# Reshaping a minibinder for Arp2/3 complex subunit 5

A histidine stands out on one helical face of actin-related protein 2/3 complex subunit 5, a polar ring among oily neighbors. This protein, our target, belongs to the complex that builds branched actin networks.

Target sequence: MAKNTSSNAFRKIDVDQYNEDNFREDDGVESAAAGPDESEITTLLTQGKSVEALLSALQNAPLRCKNQNVKDHALNITLRVLLSIKSTQMDQAIDTLDQNDLIDVLMKYIYRGFEIPSEGSSGHLLQWHEKAFAKGGVGCIVRVLSDTNRA

Starting binder, 63 residues long: MESIREIRIREVEAALERVEHIEKIFERHAEKNPHDEKALKKFKKYIEELKKELKKELKELLQ

Here is the predicted structure of the unmutated complex.
Amino acid sequence: MAKNTSSNAFRKIDVDQYNEDNFREDDGVESAAAGPDESEITTLLTQGKSVEALLSALQNAPLRCKNQNVKDHALNITLRVLLSIKSTQMDQAIDTLDQNDLIDVLMKYIYRGFEIPSEGSSGHLLQWHEKAFAKGGVGCIVRVLSDTNRA
Amino acid sequence: MESIREIRIREVEAALERVEHIEKIFERHAEKNPHDEKALKKFKKYIEELKKELKKELKELLQ
């Protein structure tokens, strides 16, 4: 009966209350422990679908995993994808990641990449950082730097 | 075990400590990779702005 609004208020309430904060499926430890599917990432990269590869890598980031080998493998794959994406594609990638609530995850990997620099990587990662910061602001950086679940 | 405010204070303090660590890493990187120096100077300016914002938040939390 109280559905008398133009459904704007209902849609707003539903989104805010239901799944904006913390998706319970991320508590499904069996998925998060696996990290990115390297075969899927490789296939996407060979098809020229680098933005999709990044999305897949970040959606499966093993941030709560206790196995350092799993985390290191995911880090290696994810940084390789980040460094493969041309500057001209970064805005599209950022918009896609923002729509999927993955800017904080992206920023975690950017900061890990800063900690293990390779030839030419810092300049590329600085471009990523600037674009991610434009979406997430200072709050994103504070969350990333203070969270014990690191990339 | 901690209040929300105390948790936030610890989070901001940890962030400041990590930023200092990353700055040291960047200084070492610049020494080994001179061609990245210009980009790293830009990042250093950004880091200084970030530190100002974190310290401002910490001051507000501690009052």

All structures and outcomes here are computed, and may not match what a binding experiment would measure. Each mutant is built from and compared with the reference, meaning the best design so far. At first that is the starting binder, which the model cannot place on the target with confidence.

## 1. Arg18Trp + Leu50His

Would Arg18Trp + Leu50His strengthen the binder's predicted grip?

Result: No, it weakens the grip. The binder's first helix swaps a positive charge for a bulky ring, and its second swaps an oily side chain for a polar one. Neither design has a reliable placement, so contacts cannot explain the loss.

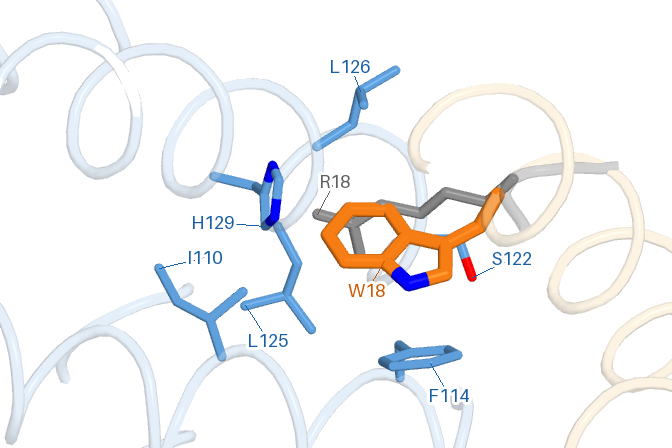
Arg18Trp near target Phe114, Leu126 and His129, with the old side chain in gray, the new one in orange and target residues in blue. Dashes in these pictures mark polar contacts in a single prediction; only those that persist from model to model count as bonds in the text.

## 2. Ala39Leu

Briefly: Ala39Leu and predicted binding?

Result: Essentially no effect. Leucine adds hydrophobic surface to the second helix, but the binder still finds no definite position, and the change is set aside.

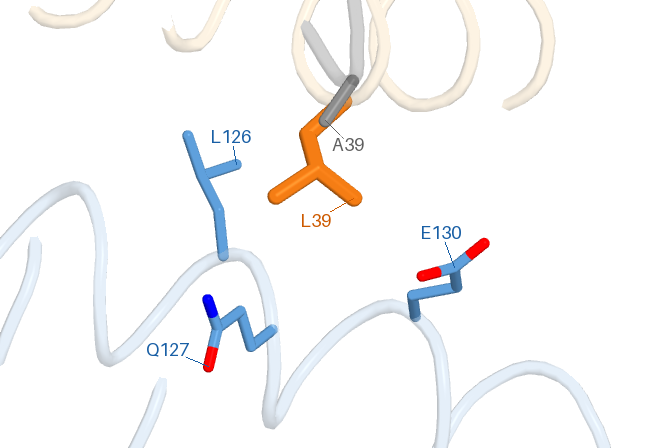
Ala39Leu with target Leu126, Gln127 and Glu130.

## 3. Glu11Leu + Ala15Glu

Is predicted binding enhanced by Glu11Leu + Ala15Glu?

Result: No, it is diminished. The pair moves a negative charge one turn along the first helix and leaves a leucine behind. With the docking uncertain, the cause stays open.

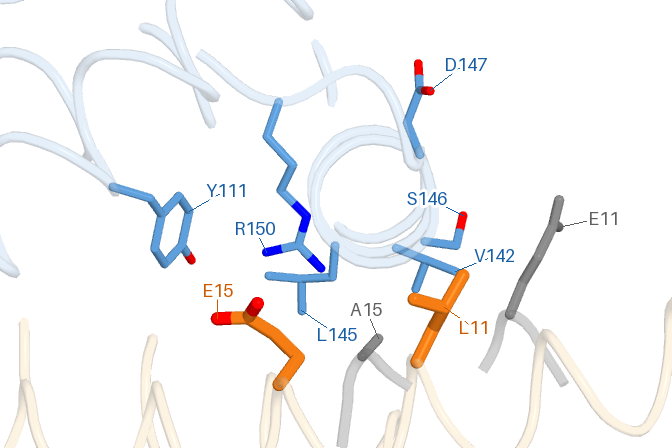
Glu11Leu + Ala15Glu with target Leu145, Ser146 and Arg150.

## 4. Ala15Tyr

Would Ala15Tyr tighten the modelled hold on the target?

Result: No, it loosens it. There are no dependable contacts to inspect, but both larger residues tried at binder position 15 appear in poorer mutants, so room there may be limited.

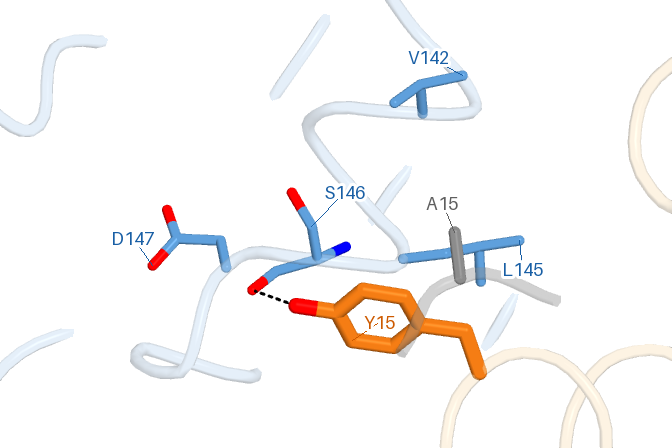
Ala15Tyr with target Val142, Leu145 and Ser146.

## 5. Ile25Phe + Tyr46Leu

Briefly: Ile25Phe + Tyr46Leu and expected binding?

Result: No real effect. The first helix gains an aromatic ring and the second loses one. The binder's placement stays unresolved, and neither change is kept.

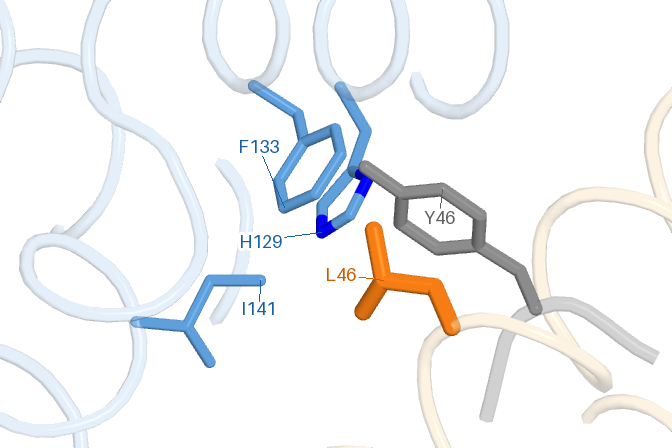
Tyr46Leu with target His129, Phe133 and Ile141.

## 6. Tyr46Val + Leu50Tyr

Is computed binding enhanced by Tyr46Val + Leu50Tyr?

Result: No, it is diminished. In effect, a tyrosine moves one turn along the second helix. No trustworthy interface emerges to show which change does the harm.

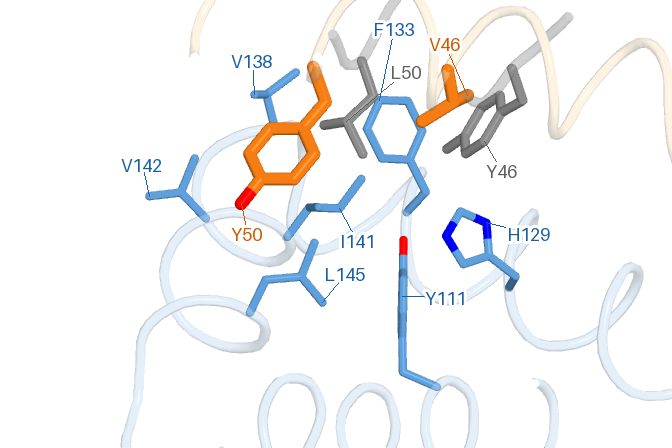
Tyr46Val + Leu50Tyr with target His129, Phe133, Val138 and Ile141.

## 7. Glu11Gln + Leu54Lys

Would Glu11Gln + Leu54Lys strengthen the expected grip?

Result: No, it weakens it. The first helix loses a negative charge, and the second trades a leucine for a positive one. The docking remains too uncertain to supply a reason.

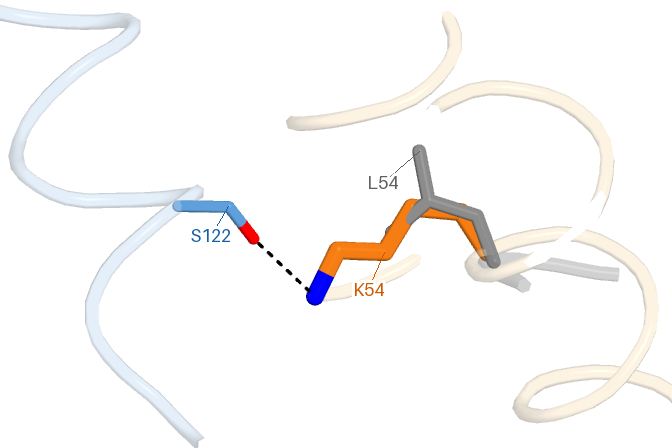
Leu54Lys with target Ser122.

## 8. Arg18Asp

Briefly: Arg18Asp and modelled binding?

Result: It impairs binding. A long, positive side chain becomes short and negative. No contacts can be trusted here, though aspartate is generally a poor helix former as well.

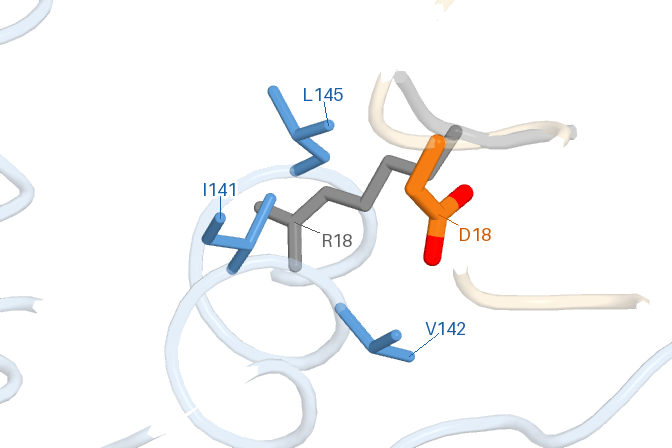
Arg18Asp with target Ile141, Val142 and Leu145.

## 9. Ile47Met

Is predicted binding enhanced by Ile47Met?

Result: Yes, it is enhanced, and this mutant becomes the reference. For the first time the binder settles into a credible position, with Met47 on its second helix just grazing target Tyr111. So light a touch hardly explains the gain. Methionine is unbranched and more flexible than isoleucine, which may help the surrounding side chains fit together.

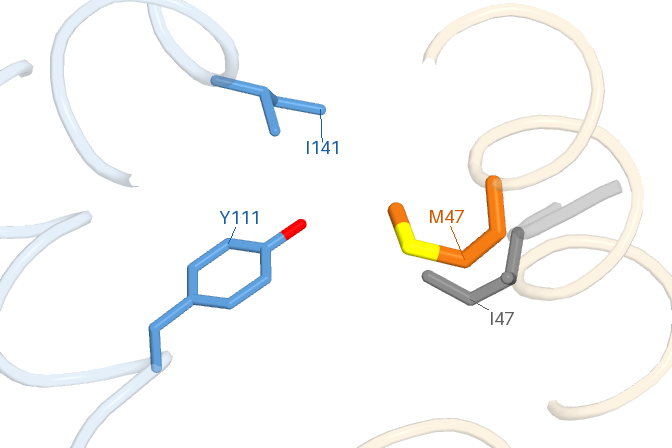
Ile47Met with target Tyr111 and Ile141.

## 10. Leu50Glu + Glu53Tyr

Would Leu50Glu + Glu53Tyr strengthen the predicted grip?

Result: No, it weakens it sharply. In the reference, binder Leu50 rests on target Ile141, and binder Glu53 brushes target Val138. The mutant no longer docks convincingly. Pressing a charge against that oily patch is a plausible cause, although the tyrosine may contribute.

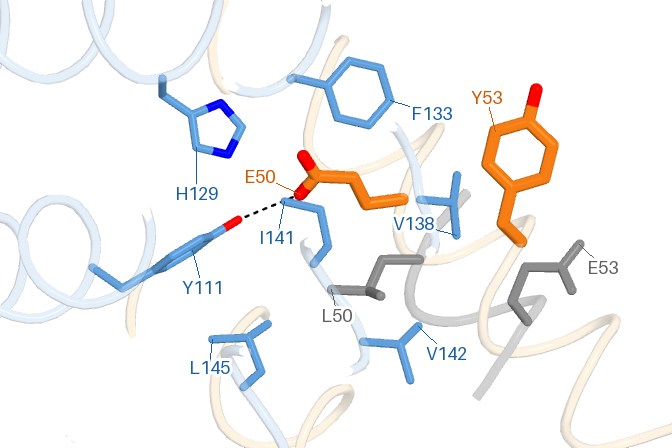
Leu50Glu + Glu53Tyr with target Val138, Ile141 and Val142.

## 11. Leu16Ile + Phe26Ala

Briefly: Leu16Ile + Phe26Ala and computed binding?

Result: The pair impairs it severely, and the binder loses its defined position. On the first helix, Leu16 has no regular target partner, whereas Phe26 lies against target Ser122 and Leu126. Removing that large hydrophobic ring is the likelier cause, though it is not tested alone.

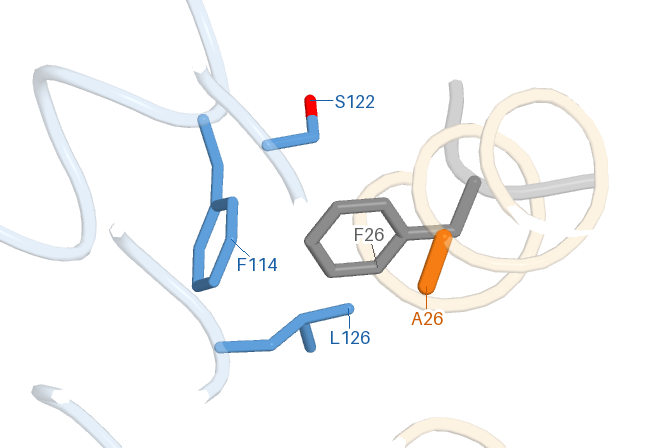
Phe26Ala with target Phe114, Ser122 and Leu126.

## 12. Arg10Ala + Leu54Val

Is expected binding enhanced by Arg10Ala + Leu54Val?

Result: No, it is diminished, and the placement becomes uncertain again. Binder Arg10 makes no lasting contact in the reference, but Leu54 leans on target Val142. A shorter valine may fail to reach it, or losing the arginine may matter indirectly.

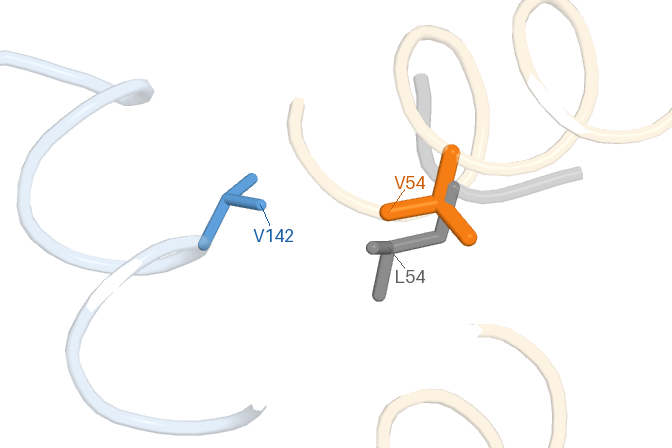
Leu54Val with target Val142.

## 13. Tyr46His + Glu49Ala

Would Tyr46His + Glu49Ala strengthen the modelled grip?

Result: Yes, it strengthens it, and both changes join Met47 in the reference. Binder Tyr46 sits against target His129, while the smaller His46 meets both His129 and Phe133. A compact polar ring may suit this mixed surface. Binder position 49 has no consistent target contact before or after, but alanine could stabilize the helix, so the credit cannot be divided.

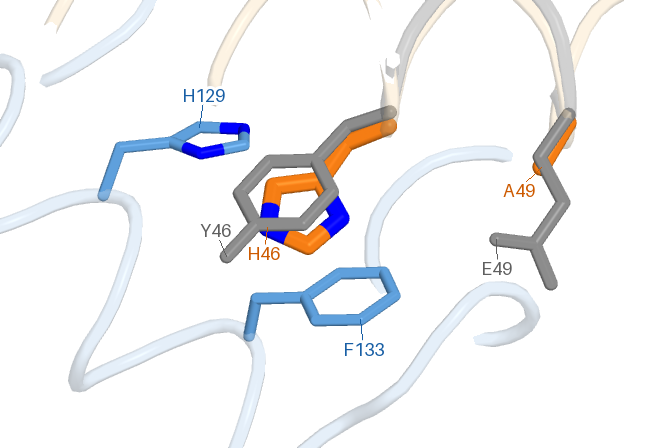
Tyr46His + Glu49Ala with target His129 and Phe133.

## 14. Ala39Leu

Briefly: Ala39Leu and predicted binding, on the current reference?

Result: It improves binding greatly and is carried forward. Binder Ala39 touches target Leu126, and leucine extends that contact to Gln127. Elsewhere, binder Arg18 now packs against target Glu115, and binder Leu50 against Val138 and Val142, while binder Ile25 leaves target Pro117.

The same change does almost nothing in mutant 2. Extra hydrophobic surface apparently pays off once the rest of the binder is seated.

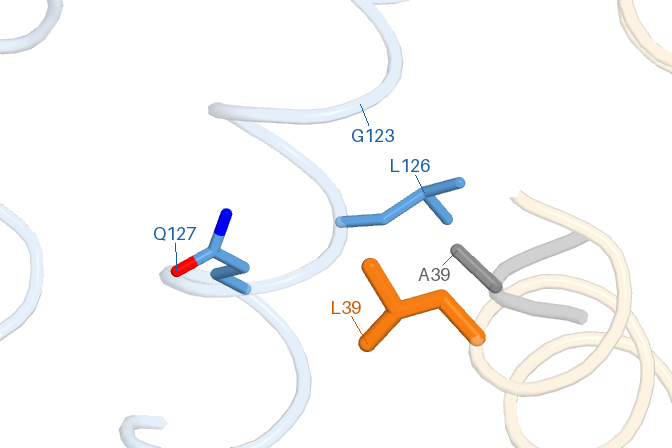
Ala39Leu with target Gly123, Leu126 and Gln127.

## 15. Arg18Ala + Ile22Val

Is computed binding enhanced by Arg18Ala + Ile22Val?

Result: No, it is greatly diminished. Binder Arg18 forms a salt bridge with target Glu115 and lies along Leu145 and Arg150, despite nearby positive charges on target Arg112 and Arg150. Alanine keeps only Leu145. One turn away, shortening Ile22 retains target Tyr111 and Phe114 but also gives up Glu115.

The binder shifts: its Arg8 loses a hydrogen bond to target Ser146, and its Phe26 leaves Phe114 and Leu126. Together, the two longer side chains seem to hold the first helix in place.

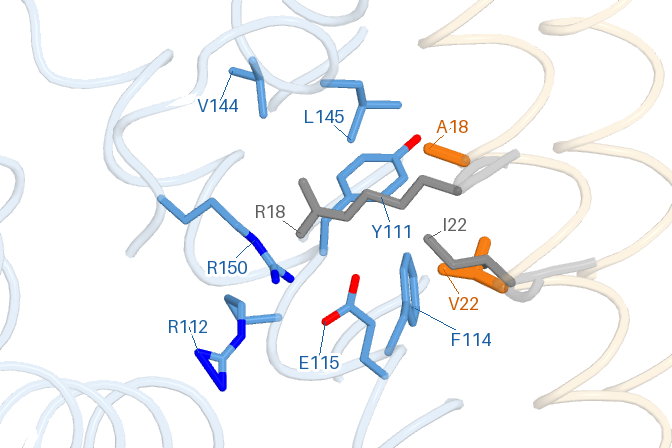
Arg18Ala + Ile22Val with target Tyr111, Phe114, Glu115, Leu145 and Arg150.

## 16. Leu54Phe

Would Leu54Phe strengthen the predicted grip?

Result: No, it weakens it substantially. Like the leucine, binder Phe54 contacts target Val142, and it adds Leu145 and Ser146. Binder Lys42 gains a salt bridge to target Glu130, and Met47 settles against Tyr111. However, binder His46 loses its hydrogen bond to Glu130, and Leu50 parts from Val138.

The bigger ring may push the second helix out of its preferred fit. Touching more residues does not guarantee a better design.

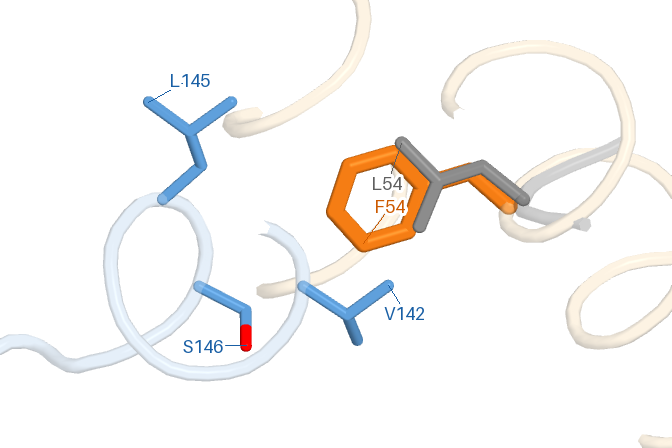
Leu54Phe with target Val142, Leu145 and Ser146.

## 17. His46Gln + Leu50Val

Briefly: His46Gln + Leu50Val and modelled binding?

Result: The pair improves it and enters the reference. Binder His46 packs against target His129 and Phe133 and hydrogen-bonds to Glu130. Glutamine keeps Phe133 and bonds to His129 instead. Binder Leu50 spans target Val138, Ile141, Val142 and Leu145, whereas valine touches only Ile141.

Binder Leu39 moves from target Gln127 to Glu130, binder Lys42 forms a salt bridge with Glu130, and binder Glu53 meets Val142. A flexible amide and a smaller hydrophobic residue may let the helix sit more comfortably, though neither is tested alone.

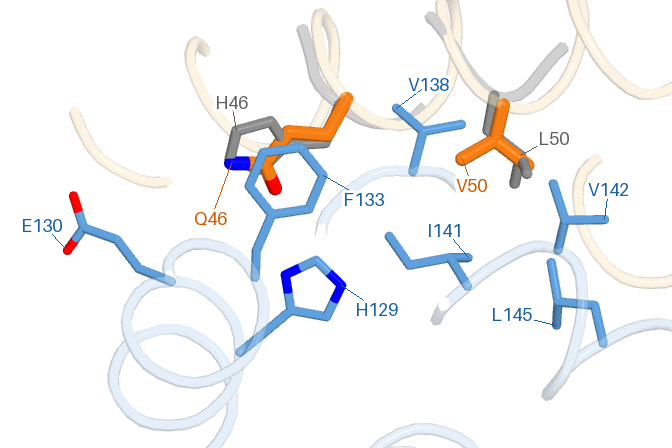
His46Gln + Leu50Val with target His129, Glu130, Phe133 and Ile141.

## 18. Arg8Ala

Is expected binding enhanced by Arg8Ala?

Result: No, it is diminished, so arginine stays. Alanine cannot make binder Arg8's hydrogen bond to target Ser146, and binder Ala15 also loses touch with that serine. The long polar side chain probably tethers this end of the first helix.

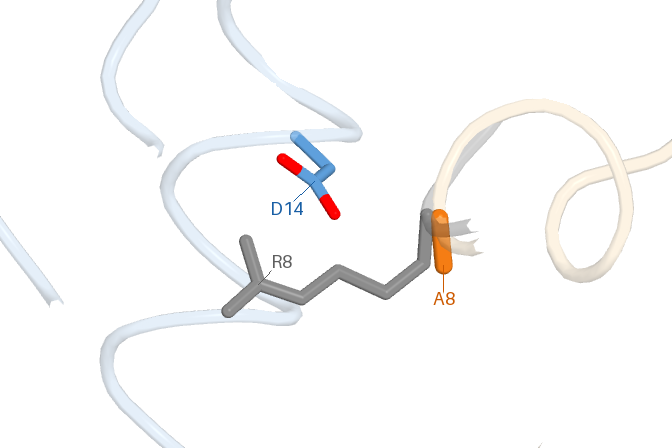
Arg8Ala with target Asp14.

## The final design

The best design is mutant 17, which differs from the start by Ala39Leu + Tyr46Gln + Ile47Met + Glu49Ala + Leu50Val, all on the second helix. Its predicted binding is far better, and its interface is modelled with confidence.

Final sequence: MESIREIRIREVEAALERVEHIEKIFERHAEKNPHDEKLLKKFKKQMEAVKKELKKELKELLQ

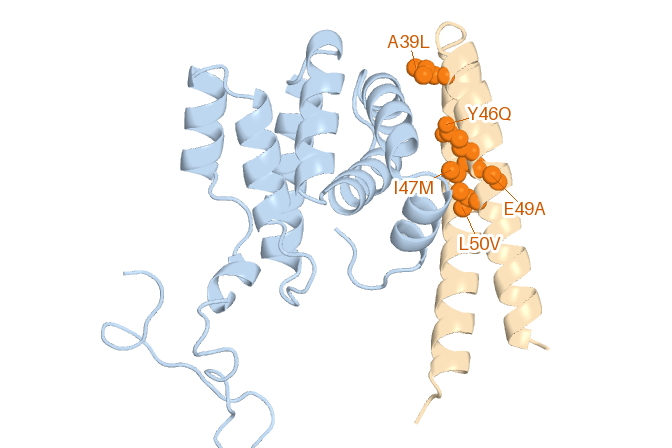
The final complex, with the target in pale blue, the binder in pale orange and side chains that differ from the start as orange spheres.

## What this target wants

The predictions favor a hydrophobic center shared by both binder helices. Binder Phe26, Leu40 and Phe43 gather on target Leu126, both rings also reach Phe114, and binder Ile22 covers Tyr111. Leu40 and Phe43 are never varied, so their role rests on contacts alone. Along the second helix, the preference is for medium-sized oily side chains: leucine at 39 beside target Glu130, methionine at 47 and valine at 50 against Ile141, and leucine at 54 against Val142.

Around that center, the model favors polar side chains with specific partners: binder Arg8 with target Ser146, Arg18 with Glu115, Lys42 with Glu130, and Gln46 with His129. Binder position 15, against target Leu145 and Ser146, appears best kept small.

The computed results argue against replacing Arg8 or Arg18, trimming Ile22 or Phe26, putting charge or a ring at 50, and making Leu54 larger, smaller or charged. Several of these warnings come from paired changes or uncertain placements. The clearest come from Arg8Ala and Leu54Phe, single changes made to a binder that is already seated.